Side-chain swaps in an antibody Fv designed against an HTH HARE-type domain-containing protein

The target was an HTH HARE-type domain-containing protein from Amniota, possibly a single domain of it: MKEMKQRRKKERTWAEAARLVLENYSDAPMTPKQILQVIEAEGLKEMRNGTSPLACLNAMLHSNSRGGDGLFYKLPGRISLFTLK

The starting Fv, numbered sequentially along each chain, was: VH: QVQLQQPGAELVKPGASVKLSCKASGYDFLTDFMNWVKQRPGQGLEWIGNIFPYLVQSNYNEKFKRKATLTVDTSSSTAYMQLSSLTSDDSAVYYCVRKEGPFGLFDYWGQGTLVTVSA VL: DIVMTQAAPSVSVTPGESVSISCRSSKSIVEIFGVYRIYWFLQRPGQSPQLLIYRVDKRASGVPDRFSGSGSGTAFTLRISRVEAEDVGVYYCLQSERGRSTFGAGTKLELK

Here is the predicted structure of the unmutated complex.
């Protein structure tokens, strides 16, 4: 009972899930679509009805890659590729 | 829908080089790894290396590091492998293989190119 | 590079029976989030290899549930139940850690 209730209240953020993917996987930078594929396959974050997971992840990655204090680095260029700083 | 098209055969002389092609369609060529695999007649599969087309970043099996060179032409969605200083040991079928996403679903294979090295 | 060993070069099985094919790595395979990057392929005579299993135990799209994978650390197994004539061919394991891949030597499945 307590474990099930705590699981429902506990939810990993998009930033935490993306960090786990980039920290532990791949020799190359990843697109938001590729990162989401890992998040879904590994169950790293619950997906909510009525929202686009890709849109949420993409918005988080872009917002969290601006300035010097962001967790992520967005590579320059036409294709959106991300690494950890 | 995803297709990897390779020429069926190449006949080459010892000491020469050959450049094998793999034309990709039906997926995002730039952001999935392309892998190359060797199979000698009656033998097993050997991984040669891969390339990430957008960055032109390659990894090689040490056995093939001085034998194979992987390149891409992004405008035509075509991956290439050049094999140098050909010997009879290089006679084999060579496959290109897409690795889908970061997990690498090696899910689509070309039909293979048979390279025959003969005097 | 990691060496993948398939100790049996061939196995023979009566149609309708089950068989297991083993693959062992020269070092413990590094997992990400509790999964190992281990694959199994079938190459039927005259064909390109076909992906059967990825991440140790996940079936690829369209692969029947009579194919299953298991294992961890250095030891991995492909199990084929109710073997059919279409299952004849050579089975390869593959590891793909940190962007570098290594195949096992293959195990040929033959019908008795």
């Amino acid at each position: 009972m307590k474990e099930m209730k705590q699981r429902r209240k506990k939810e990993r953020t998009w930033a935490e899930a993306a960090r786990l993917v980039l920290e532990n996987y791949s020799d190359a930078p990843m697109t938001p679509k590729q990162i989401l594929q890992v998040i879904e396959a590994e169950g790293l974050k619950e997906m909510r009805n009525g929202t686009s997971p890709l849109a949420c992840l993409n918005a988080m990655l872009h917002s969290n890659s601006r300035g010097g204090d962001g967790l992520f680095y967005k590579l320059p260029g036409r294709i959106s590729l991300f690494t950890l700083k | 829908q995803v297709q990897l098209q390779q020429p069926g055969a190449e006949l080459v002389k010892p000491g020469a080089s050959v450049k094998l092609s793999c034309k990709a369609s039906g997926y995002d060529f730039l952001t999935d790894f392309m892998n190359w695999v060797k199979q000698r007649p009656g033998q097993g599969l050997e991984w040669i290396g891969n390339i990430f087309p957008y960055l032109v970043q390659s990894n090689y099996n040490e056995k093939f590091k001085r034998k194979a060179t992987l390149t891409v032409d992004t405008s035509s969605s075509t991956a290439y492998m050049q094999l140098s200083s050909l010997t009879s040991d290089d006679s084999a079928v060579y496959y290109c293989v897409r690795k889908e996403g970061p997990f690498g679903l090696f899910d689509y294979w070309g039909q293979g190119t048979l390279v025959t090295v003969s005097a | 590079d990691i060496v993948m060993t398939q100790a049996a070069p061939s196995v023979s099985v009566t149609p309708g029976e089950s068989v297991s094919i083993s693959c062992r790595s020269s070092k413990s395979i590094v997992e990400i989030f509790g999964v190992y990057r281990i694959y199994w392929f079938l190459q039927r005579p005259g064909q390109s290899p076909q992906l059967l299993i990825y991440r140790v135990d996940k079936r690829a799209s369209g692969v029947p549930d009579r194919f299953s994978g298991s294992g961890s650390g250095t030891a991995f197994t492909l199990r084929i139940s109710r073997v059919e004539a279409e299952d004849v061919g050579v089975y390869y394991c593959l590891q793909s850690e940190r962007g570098r891949s290594t195949f096992g030597a293959g195990t040929k499945l033959e019908l008795k």

All structures and effects described here were computed, and none was confirmed by experiment.

Trial 1. With heavy-chain Y54K, the binder was predicted to bind far less tightly than the starting design, which remained the working design. In CDR-H2, Tyr54 had rested against target Ile79 and Leu81 and hydrogen-bonded to the backbone of Arg78. The variant could not be placed reliably on the target. A flexible, charged lysine was probably a poor substitute for a ring that covered nonpolar side chains while offering a hydroxyl to the backbone.

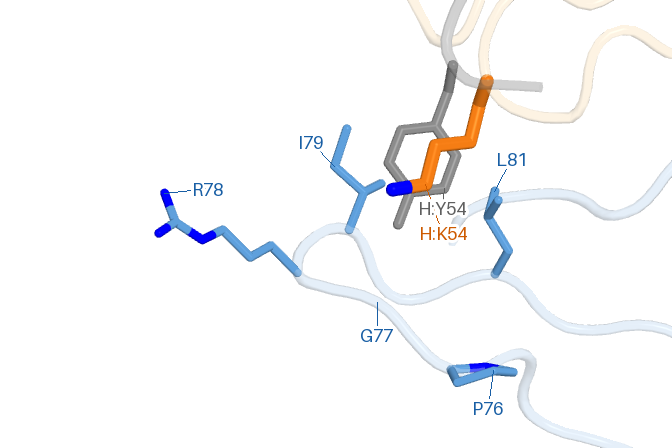
Heavy-chain Y54K beside target Arg78, Ile79 and Leu81, with the old side chain in gray, the new one in orange and target residues in blue. In every panel, a dashed line is a polar contact in that particular model; the text goes by what most predictions agree on, which may be fewer bonds.

Trial 2. The heavy-chain F33Y/P102A variant was predicted to bind more tightly and became the working design. In CDR-H1, Tyr33 kept the contact that Phe33 had made with target Ala28. In CDR-H3, Pro102 had touched target Met30, Gln34 and Val38, whereas Ala102 lay against Gln34 and Gln37 on the helix. Heavy-chain Asp32 also gained a hydrogen bond to Gln34. Removing the proline ring may have let the loop settle differently, but neither swap was tested alone, so neither could be credited.

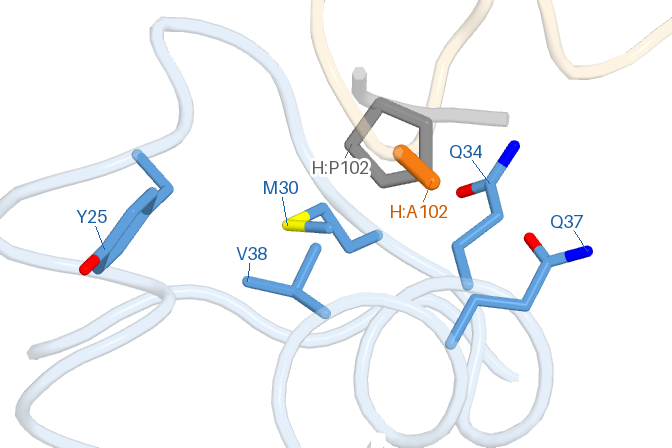
Heavy-chain P102A near target Met30, Gln34, Gln37 and Val38.

Trial 3. Compared with the working design, the binder carrying light-chain R37L/R55P showed a large loss of predicted affinity and was set aside. Arg37 in CDR-L1 had hydrogen-bonded to the backbone of target Ser26, while Arg55 in CDR-L2 had lain against Tyr25 and formed a salt bridge with Glu42. No dependable model of the complex emerged. Neither leucine nor proline could supply those polar interactions, and proline may also have strained its loop, although the two effects were not separated.

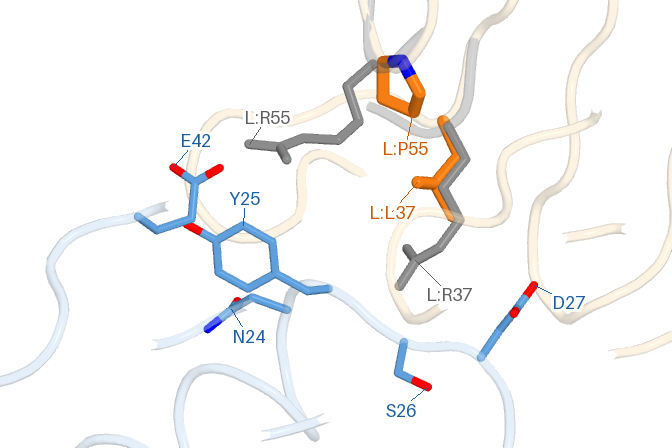
Light-chain R37L/R55P, laid onto the earlier design's pose, near target Tyr25, Ser26 and Glu42.

Trial 4. Heavy-chain K99N gave a binder expected to bind more weakly than the working design, and it was not kept. Lys99 in CDR-H3 had formed a salt bridge with target Asp27, whereas Asn99 made no lasting contact with the target. Being shorter and neutral, asparagine presumably lacked both the reach and the charge to engage this acidic loop residue.

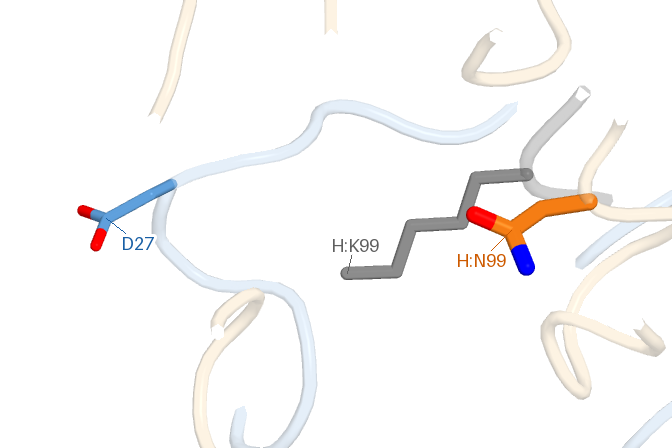
Heavy-chain K99N near target Asp27.

Trial 5. Under heavy-chain L55Y/G101L, predicted affinity fell sharply, and the working design stood. Leu55 in CDR-H2 had made a nonpolar contact with target Leu75, and Gly101 in CDR-H3 had only grazed Met30 and Gln34. The variant's position on the target was uncertain. Both swaps added bulk, so crowding was plausible, as was the loss of a backbone shape that glycine allowed. Either swap could have been responsible.

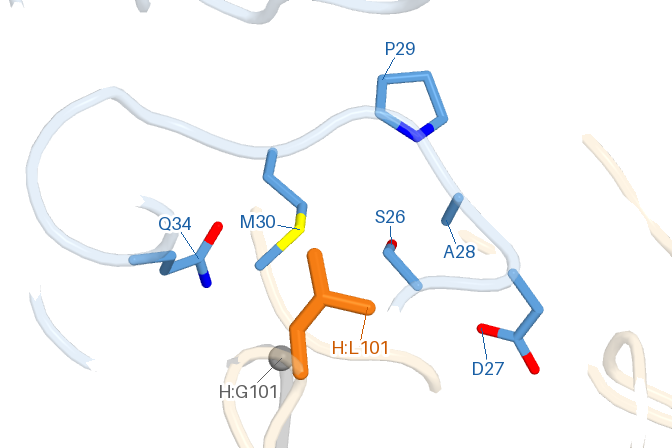
Heavy-chain G101L near target Met30, Gln34 and the Ser26 to Pro29 stretch.

Trial 6. Given heavy-chain L55R/light-chain I32V, the binder was predicted to engage the target far less readily, and both swaps were dropped. Heavy-chain Leu55 had touched target Leu75, and light-chain Ile32 in CDR-L1 had touched Asn24. No credible binding arrangement was found. Arginine brought a charge to a nonpolar contact, and valine shortened the side chain facing Asn24. Together with trial 5, this suggested that position 55 suited leucine better than larger, more polar residues, though a second swap clouded each case.

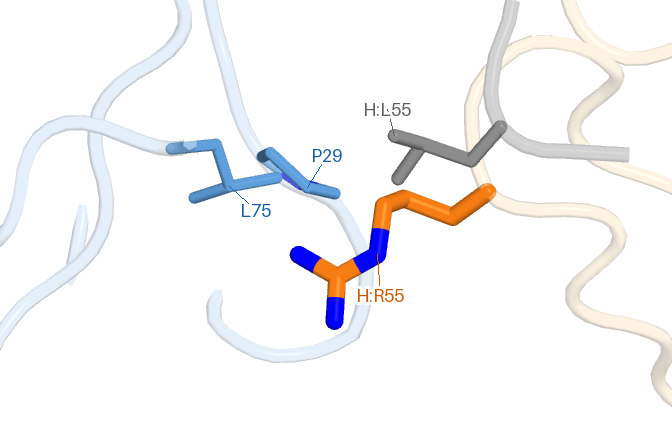
Heavy-chain L55R near target Pro29 and Leu75.

Trial 7. With heavy-chain D28K, the modelled binder bound far less tightly, so the working design was unchanged. Asp28 in CDR-H1 had made no persistent contact with the target, yet the lysine variant could not be positioned with confidence. The contacts did not explain this. Reversing a charge may have introduced repulsion from a target rich in lysine and arginine, or disturbed the binder's own loop.

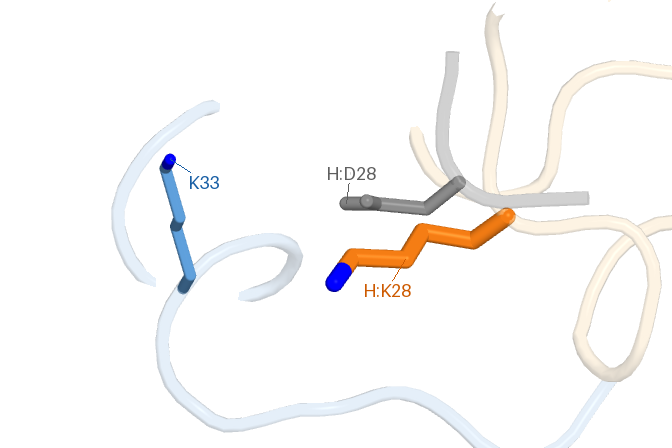
Heavy-chain D28K and target Lys33.

Trial 8. The heavy-chain D32S variant was predicted to bind about as tightly as the working design and was not adopted. Asp32 in CDR-H1 had hydrogen-bonded to target Gln34. Ser32 made no stable contact, but neighbouring heavy-chain Thr31 gained a hydrogen bond to the same glutamine. The aspartate thus seemed dispensable, perhaps because the loop could satisfy Gln34 in another way.

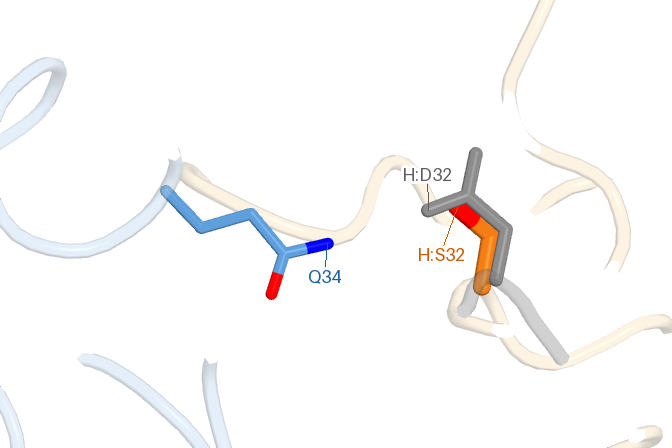
Heavy-chain D32S near target Gln34.

Trial 9. Relative to the working design, the binder carrying light-chain G99S showed essentially no change in predicted affinity, and glycine was retained. Gly99 in CDR-L3 had hydrogen-bonded to target Asp27 through its backbone. Ser99 kept that bond, added one to the backbone of Asp27 and packed against the residue. The extra contacts brought no evident benefit, possibly because they merely replaced interactions with water.

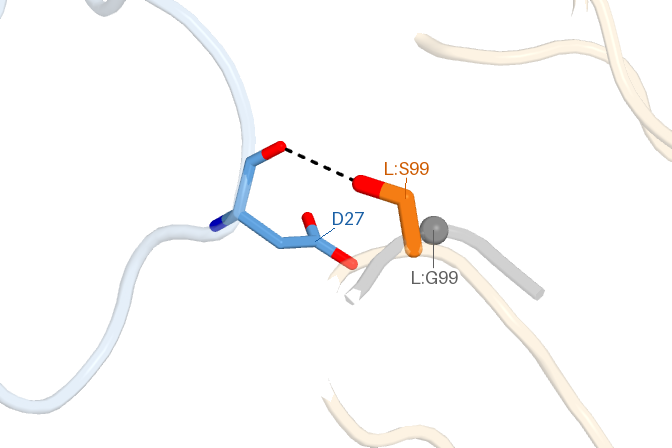
Light-chain G99S near target Asp27.

Trial 10. Heavy-chain Y54M yielded a binder computed to bind far more weakly, and it was discarded. In the working design, Tyr54 had hydrogen-bonded to the backbone of target Arg78 and Ile79 while lying against Ile79 and Leu81. With methionine, the complex could not be modelled convincingly. Since this uncharged side chain fared much as lysine had, the site appeared to need more than hydrophobicity, probably a rigid ring, a hydroxyl or both.

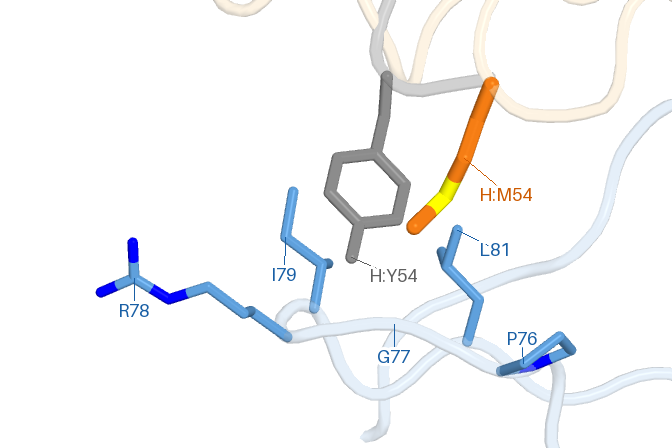
Heavy-chain Y54M near target Arg78, Ile79 and Leu81.

Trial 11. Under heavy-chain Y54F/light-chain F33H, predicted affinity went down, and the working design was kept. Heavy-chain Phe54 still covered target Ile79 and Leu81 and also touched Gly77, but it lacked tyrosine's hydrogen bonds to the target backbone. In CDR-L1, His33 kept the contact that Phe33 had made with target Leu20 and lost the one with Asn24. The decline was milder than with lysine or methionine at heavy-chain position 54, suggesting that the ring helped hold the binder in place. It could not be apportioned between the missing hydroxyl and the smaller, more polar histidine.

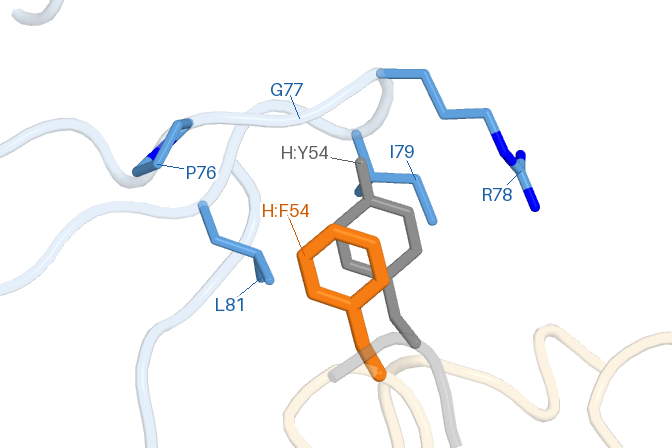
Heavy-chain Y54F near target Gly77, Arg78, Ile79 and Leu81.

Trial 12. Given heavy-chain A102L, the binder was expected to engage the target far less readily, and alanine stayed. Leu102 kept alanine's contacts with target Gln34 and Gln37 and added Val38. Heavy-chain Phe52, Gly101 and Phe103 also gained contacts, with target Pro29, Ser26 and Glu42 respectively. In CDR-H1, however, Leu30 lost target Ile79, and Thr31 lost both its contact with target Thr31 and its backbone hydrogen bond to Gln34. The larger side chain probably acted as a wedge against the helix, shifting the binder at the expense of CDR-H1.

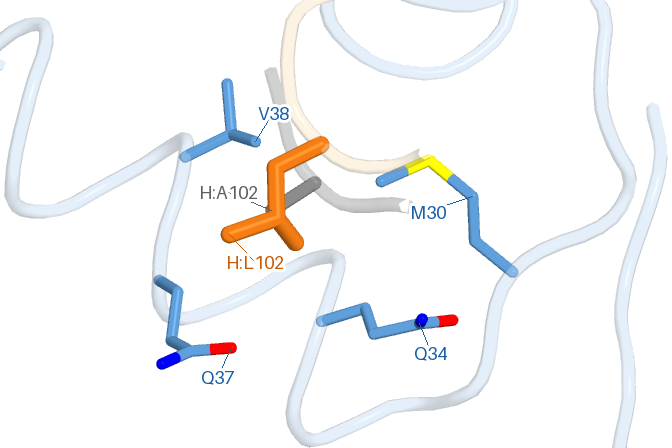
Heavy-chain A102L near target Gln34, Gln37 and Val38.

Trial 13. With heavy-chain D32P, predicted binding was weaker, and the swap was not carried forward. Pro32 lost aspartate's hydrogen bond to target Gln34. Heavy-chain Thr31 lost its hold on target Thr31 and Gln34, and Ala102 lost Gln37. New contacts formed from heavy-chain Thr31 to target Leu81, from Phe52 to Pro29 and from Tyr54 to the Pro76 backbone. Because serine had been tolerated here, the likelier cause was proline's constraint on the loop, which seemed to draw the binder away from the helix.

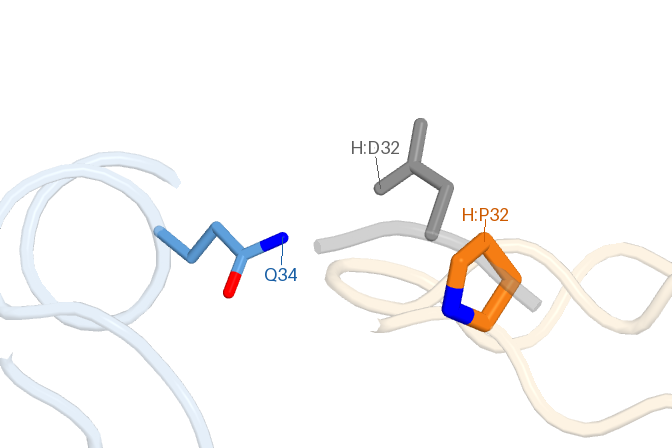
Heavy-chain D32P near target Gln34.

Trial 14. The heavy-chain T31V variant was predicted to bind more tightly and became the working design. In CDR-H1, Thr31 had touched target Thr31 and Ile79 and made a backbone hydrogen bond to Gln34. Val31 instead lay against Ile79 and Leu81, and heavy-chain Tyr54 gained a hydrogen bond to the backbone of target Pro76. Valine resembles threonine in shape but has a methyl in place of the hydroxyl, which probably suited this nonpolar patch better.

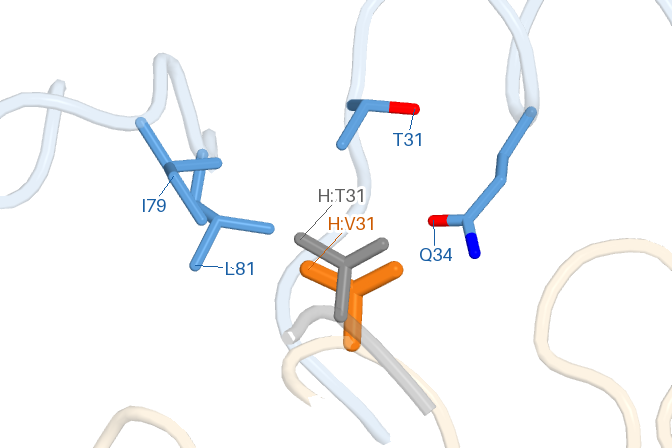
Heavy-chain T31V near target Thr31, Gln34, Ile79 and Leu81.

Trial 15. Compared with the working design, the binder carrying heavy-chain G104L showed a gain in predicted affinity, and the swap was kept. Gly104 in CDR-H3 had made no sustained contact, whereas Leu104 packed against target Asp27. Heavy-chain Val31 picked up target Thr31, while light-chain Gly99 lost its backbone hydrogen bond to Asp27. Leucine is not an obvious partner for aspartate, but it may have filled an empty space or steadied the loop, and the salt bridge from heavy-chain Lys99 to Asp27 survived.

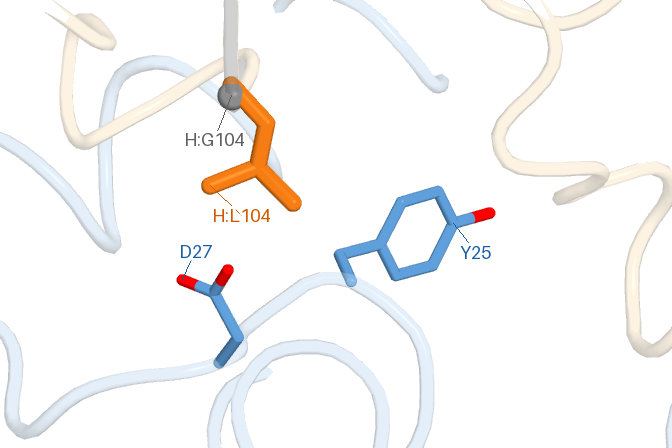
Heavy-chain G104L near target Tyr25 and Asp27.

The best design overall carried heavy-chain T31V/F33Y/P102A/G104L and the original light chain. It was predicted to bind far more tightly than the starting design, with a confidently modelled interface. Its sequence was: VH: QVQLQQPGAELVKPGASVKLSCKASGYDFLVDYMNWVKQRPGQGLEWIGNIFPYLVQSNYNEKFKRKATLTVDTSSSTAYMQLSSLTSDDSAVYYCVRKEGAFLLFDYWGQGTLVTVSA VL: DIVMTQAAPSVSVTPGESVSISCRSSKSIVEIFGVYRIYWFLQRPGQSPQLLIYRVDKRASGVPDRFSGSGSGTAFTLRISRVEAEDVGVYYCLQSERGRSTFGAGTKLELK

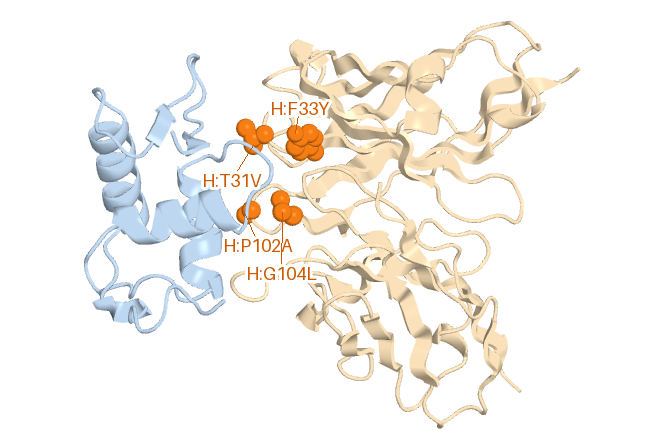
The whole final complex, with the target in pale blue, the binder in pale orange and the side chains that differ from the start as orange spheres.

Taken together, the predictions favored nonpolar cover for target Ile79 and Leu81, supplied by heavy-chain Leu30, Val31, Phe52 and Tyr54, with Leu55 against nearby Pro29 and Leu75. Position 54 did best as tyrosine, whose ring covered the patch while its hydroxyl reached the target backbone. Target Asp27 was best served by a long positive side chain at heavy-chain position 99, with leucine at 104. Along the Gln34 to Ala41 helix, the favored design placed a small residue at heavy-chain position 102 beside Phe103. The light chain contributed Ile32 and Phe33 against the Leu20 to Tyr25 region, Arg37 at the target backbone and Arg55 at Glu42, although these were only tested in paired swaps.

The predictions disfavored flexible replacements for heavy-chain Tyr54, leucine at 102, proline at 32, a shorter neutral residue at 99 and charge reversal at 28, as well as changing heavy-chain Leu55 and Gly101 together or removing both light-chain arginines. Serine was tolerated without benefit at heavy-chain position 32 and light-chain position 99, and added contacts alone did not ensure higher predicted affinity.